Side-chain replacements in a minibinder against a Pseudomonas RCK domain protein

The target is an RCK N-terminal domain-containing protein from Pseudomonas, possibly a single domain of it. Its site combines hydrophobic strand residues with neighbouring helices and loops.

Target sequence: MTCAEHYIVIGDNALAYNAWRELSARGQAAIRLLPSRTSTAAPDAVLGDPQDAEVLRRAGAERAVAILAMLDDDSHNLAVLRALQALACSALTVVTVNDSRNLPRIRQLRPGAVIAPVMEDGGVAARIVQGGQIPLDLLPHCVLQQESAAGEHGFS

The binder has 66 residues, forming two helices and a C-terminal strand.

Starting design: MSRKEIKKFIKRVIAVLRAVHAKEKLKEMGMDEDDAEKKAQKVLKYLLKLAEDENVDEFHLILVKN

Structures and effects on binding are all computed here, and none is measured. Each step is compared with the parent, the best design up to that point.

1. The F9E/L17T/K25Y variant is predicted to outperform the parent in binding. Binder F9 lies against target Y7, L23, R26 and Q28, whereas E9 forms a salt bridge with R26 and a hydrogen bond with Q28. The smaller T17 keeps only target L15 of its three partners, and Y25 rests on target E120, which lysine hardly reaches. The charge pair plausibly helps, but the pose shifts and no replacement is tested alone. All three are carried forward.

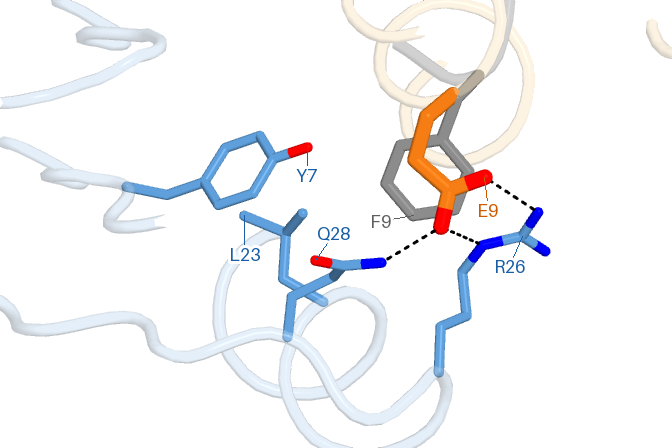
F9E beside target Y7, L23, R26 and Q28, with the old side chain gray, the new one orange and target residues blue. Dashes in these pictures mark polar contacts in a single prediction; only those that persist from model to model count as bonds in the text.

2. For L63F, the computed verdict is neutral for binding. Either residue on the binder's strand touches target V118 and makes a backbone hydrogen bond with M119, so the ring seems to fit without adding much. The parent stays.

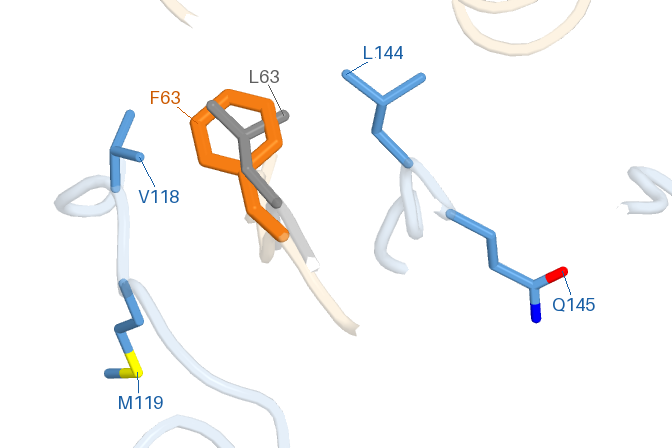
L63F with target V118, M119, L144 and Q145.

3. I10W/V16Y/E58Q is a large predicted regression, and is dropped. In the parent, binder I10 nestles among target Y7, L68, L92 and V94, binder V16 touches target E22, and binder E58 pairs with target R107. The variant cannot be placed reliably on the target. Crowding by tryptophan and loss of the salt bridge are both possible causes.

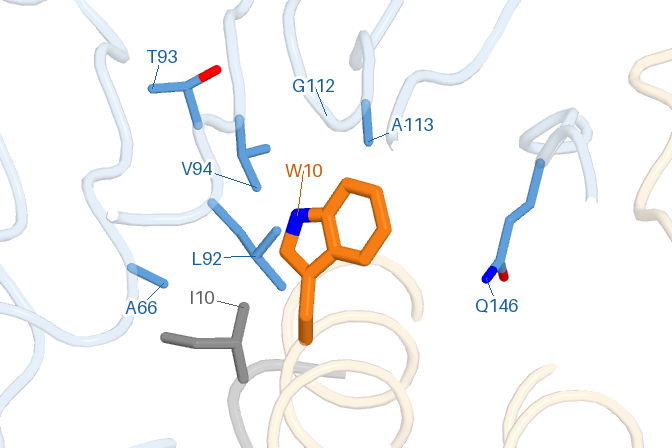
I10W with target A66, L92, V94 and nearby residues.

4. The R3I/K7V/K49H variant is predicted to be a far weaker binder than the parent, and is set aside. Binder R3 and K7 donate hydrogen bonds to the target backbone at S90 and G112, which hydrocarbon side chains cannot do. V7 still touches target L92, I3 has no lasting partner, and position 49 has none before or after. Losing these polar anchors may explain the shifted pose, which also sheds some strand pairing.

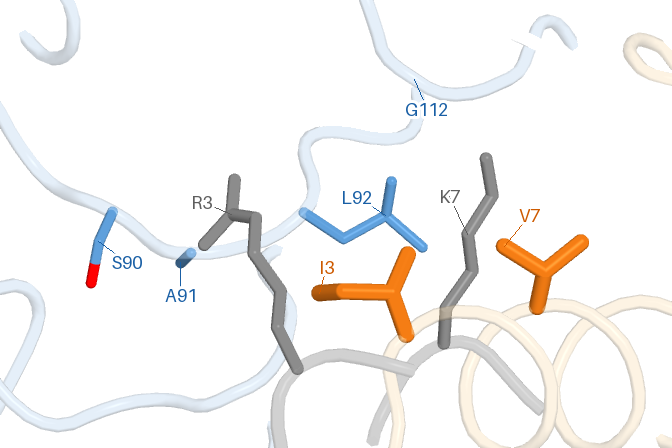
R3I/K7V with target S90, A91, L92 and G112.

5. With V16A, the binder is expected to underperform the parent, so valine stays. Alanine still meets target E22, while neighbouring binder T17 trades target L15 for A19. A lone methyl group probably covers too little of the target helix.

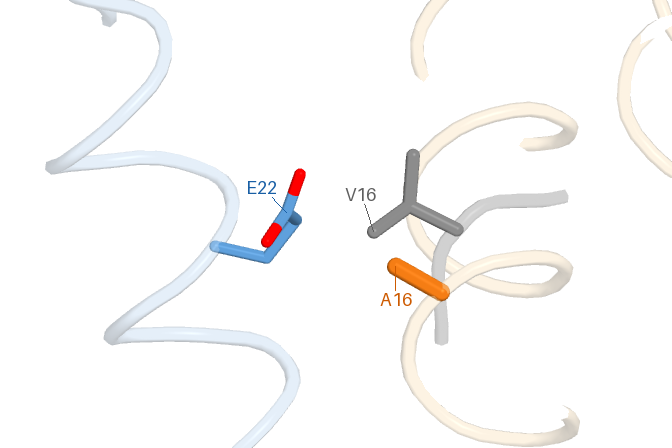
V16A with target E22.

6. Relative to the parent, K65A is predicted to bind about the same. Binder K65 only grazes target D121, and alanine finds no regular partner. Although the pose moves, the lysine appears to contribute little here. The replacement is not kept.

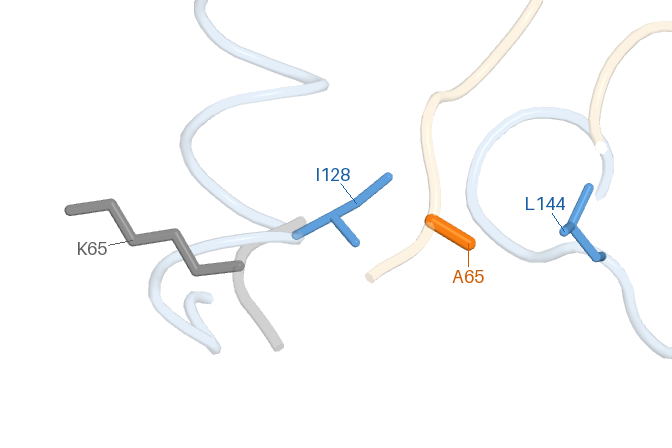
K65A with target I128 and L144, the old binder overlaid on the new pose.

7. The H60I variant's modelled binding parallels that of the parent, which is retained. Isoleucine keeps the contact with target A116 and adds H141, but backbone bonds to target V143, V114 and A116 disappear as the pose shifts. The contacts do not readily explain why this costs so little.

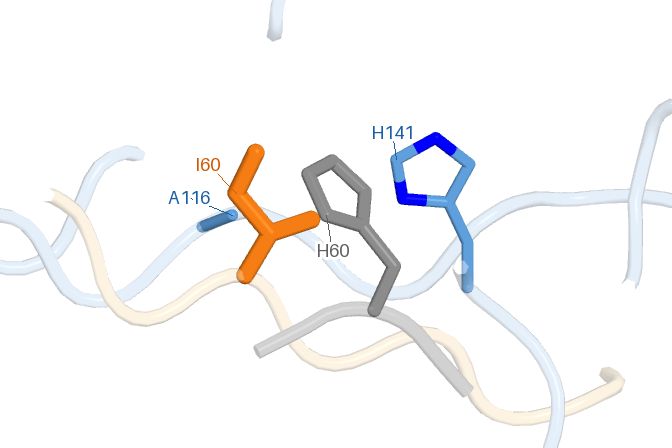
H60I with target A116 and H141, the old binder overlaid on the new pose.

8. For V16H, the predicted effect on binding is neutral, and the parent stands. Histidine leans on target E22 as valine does, in a shifted pose and with no salt bridge. Taken with V16A, this suggests that the position needs some bulk more than a particular chemistry.

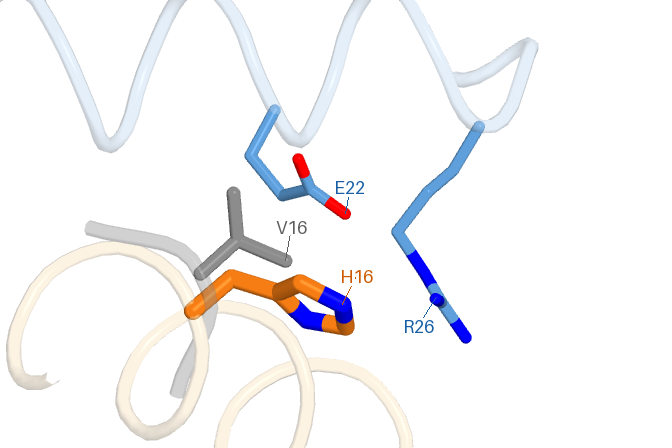
V16H with target E22 and R26.

9. V16M/F59S/L63F is a computed regression from the parent, and is discarded. Binder M16 still meets target E22, but the strand loosens: position 59 loses its backbone bonds to target V114 and A116, F63 merely brushes target A116, and binder E58 parts from target R107. Since L63F alone is neutral, F59S is a reasonable suspect, serine favoring strands less than phenylalanine does, but it is never isolated.

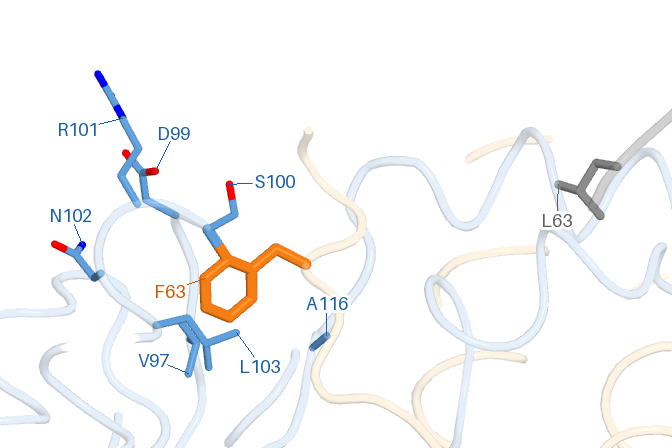
L63F with target S100, L103, A116 and nearby residues, the old binder overlaid on the new pose.

10. The I14W variant is predicted to bind far more weakly than the parent, and is rejected. Binder I14 sits on target I115, and tryptophan reaches on to C142 and V143. However, the pose shifts, binder I10 leaves target L68, and binder D57 and F59 lose their backbone bonds to target V114. The large ring probably wedges the surfaces apart, spoiling more than it adds.

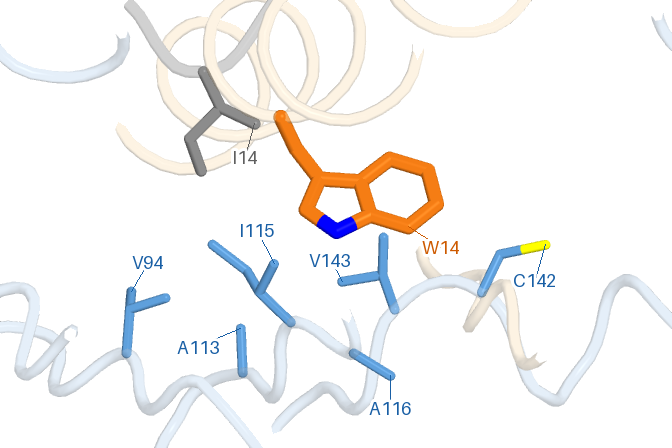
I14W with target V94, I115, C142 and V143.

11. Relative to the parent, I62V is expected to bind about equally, and is not adopted. Binder I62 lies against target V124, A125 and I128, while valine, in a shifted pose, only skims target M119, A126 and C142. That isoleucine packing seems dispensable in this parent.

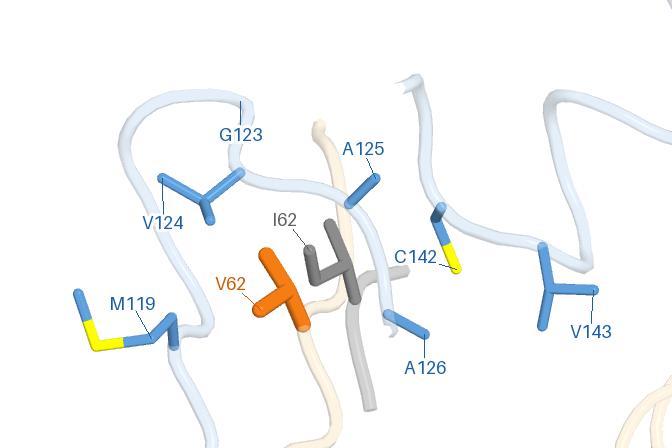
I62V with target M119, V124, A125, A126 and C142.

12. The D57N variant's predicted binding far outperforms the parent's. This binder loop residue keeps its backbone hydrogen bond to target V114, and in the adjusted pose binder I62 gains target H141. Asparagine has nearly the shape of aspartate without the charge, so it may be cheaper to withdraw from water beside the target backbone. The contacts alone do not explain so large a gain. D57N is carried forward.

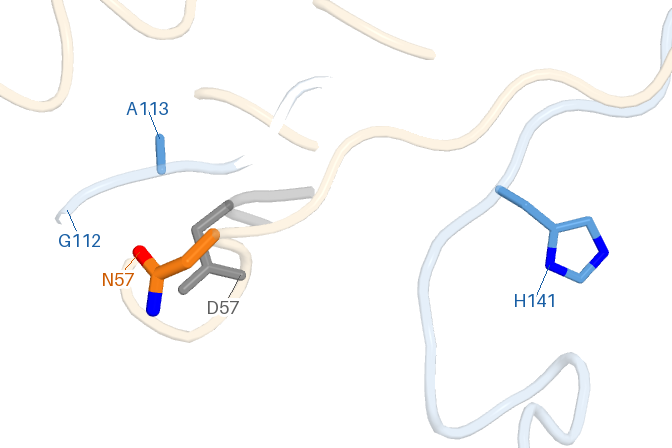
D57N with target G112, A113 and H141.

13. For I62W, the computed verdict is strongly destabilizing for binding. In the new parent, binder I62 fits against target M119, H141 and V143, with backbone bonds to C142 and L144. Tryptophan loses those bonds and makes only glancing contacts. Because the smaller valine is tolerated in the previous parent, excess bulk is the likely problem. Isoleucine stays.

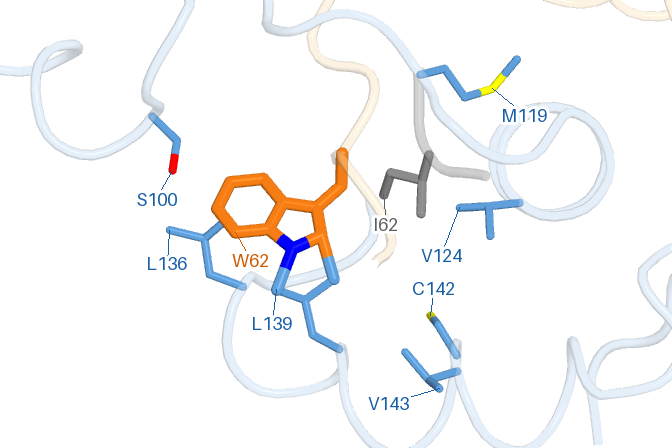
I62W with target S100, M119, V124, C142 and V143.

14. With R18L, the binder is predicted to outperform the parent. Leucine gives up arginine's hydrogen bond to the backbone of target A116 but remains on target I115. The pose shifts, and binder L61 now pairs with the backbone of target A116 and V118 in place of M119. A compact nonpolar residue probably suits this hydrophobic patch and may free A116 for strand pairing. R18L is carried forward.

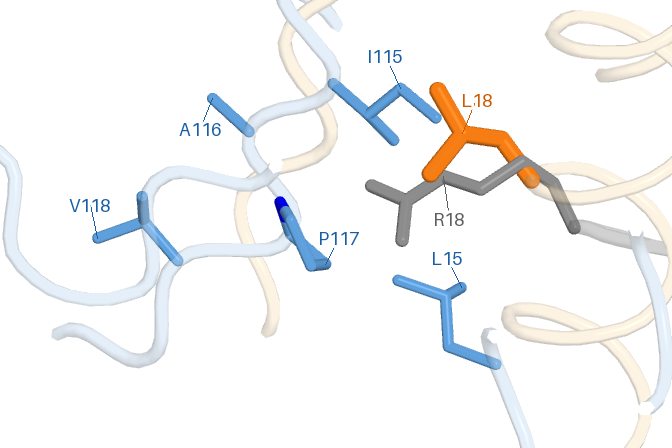
R18L with target L15, I115, A116, P117 and V118.

15. Relative to the parent, R3K is modelled to bind much the same, and is not kept. Lysine loses the hydrogen bond to target S90, and binder I10 slips off target V94. The S90 bond thus looks inessential, so its loss alone is unlikely to account for step 4.

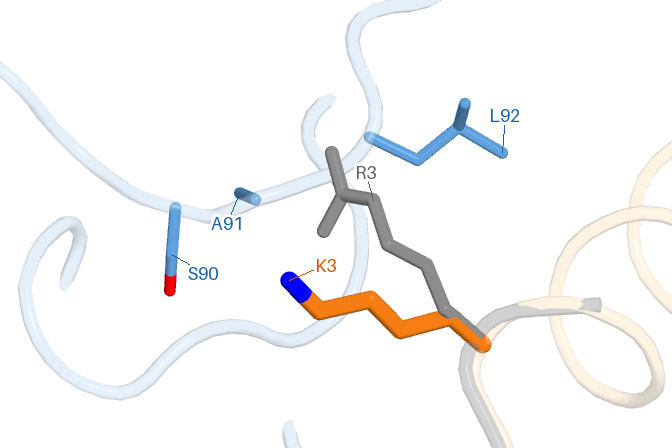
R3K with target S90, A91 and L92.

16. V20I/N57D/L63F brings no appreciable predicted change, and the parent remains. Binder position 20 scarcely reaches target N18 either way, and position 57 keeps its backbone bond to target V114. F63 preserves its strand pairing and adds target P117 and C142. Undoing D57N might be expected to hurt. The extra packing may compensate, or the charge may matter less after R18L, and this step cannot tell which.

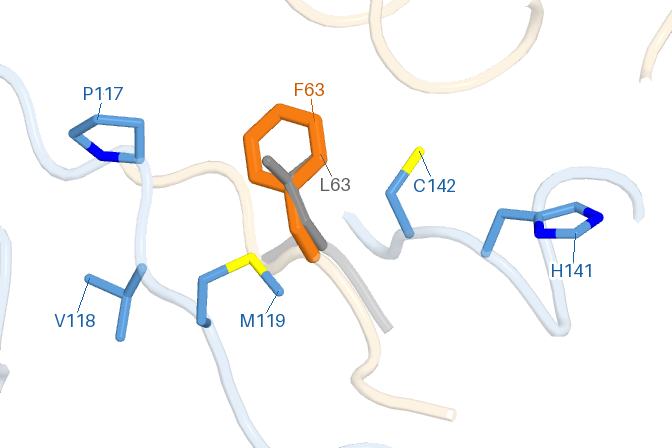
L63F with target P117, V118, M119, H141 and C142.

17. The V16L/V64R/K65R variant is predicted to bind about as well as the parent, and is not adopted. Binder L16 maintains the contact with target E22. R64 exchanges packing and a backbone bond with target H141 for contacts with E120, V143 and Q145, while R65 stays on target M119 but loses its backbone bond to E120. Gains and losses at the strand's end appear to balance.

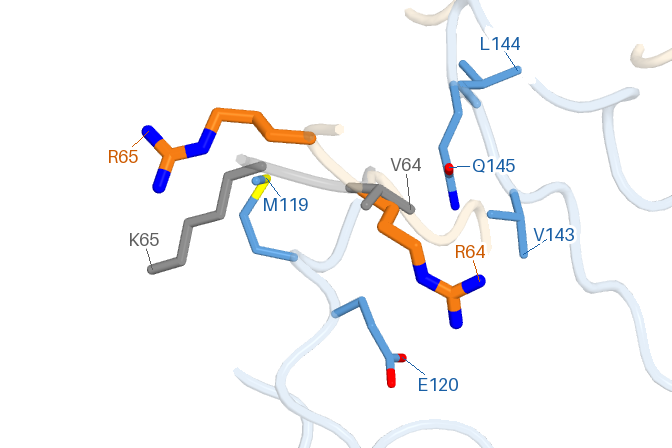
V64R/K65R with target M119, E120, V143 and Q145, the old binder overlaid on the new pose.

The best design overall is that of step 14, carrying F9E/L17T/R18L/K25Y/D57N. It is predicted to bind far better than the start, with a confidently modelled interface.

Final design: MSRKEIKKEIKRVIAVTLAVHAKEYLKEMGMDEDDAEKKAQKVLKYLLKLAEDENVNEFHLILVKN

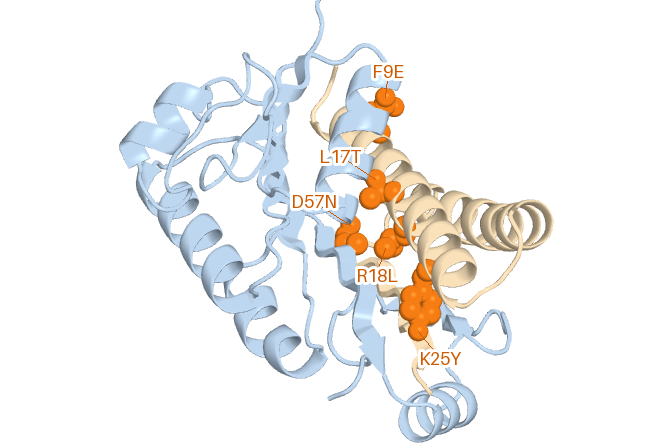
The final complex, with the target pale blue, the binder pale orange and side chains that differ from the start as orange spheres.

The predictions favor a binder that lays one helix across the target's hydrophobic face and pairs a strand with its backbone. On the helix, they favor medium aliphatic side chains: I10 against target Y7, L68, L92 and V94, and I14 and L18 against target I115. Binder position 16, beside target E22, does better with valine or histidine than with alanine. Binder E9, T17 and Y25 are favored as a group, with E9 opposite target R26. The basic residues at binder positions 3 and 7 are prudent to keep, though their separate roles are unresolved.

Binder residues 57 to 65 carry the backbone pairing, along target V114 to E120 and H141 to Q145. Here the predictions favor neutral N57, with a benefit that may depend on context, and a modest branched side chain at 62. Binder E58, opposite target R107, and F59 are replaced only in combinations that fare worse, while positions 60 and 63 to 65 tolerate some variation. The changes to avoid are tryptophan at 14 or 62 and, less certainly, tryptophan at 10, serine at 59, and nonpolar residues at both 3 and 7.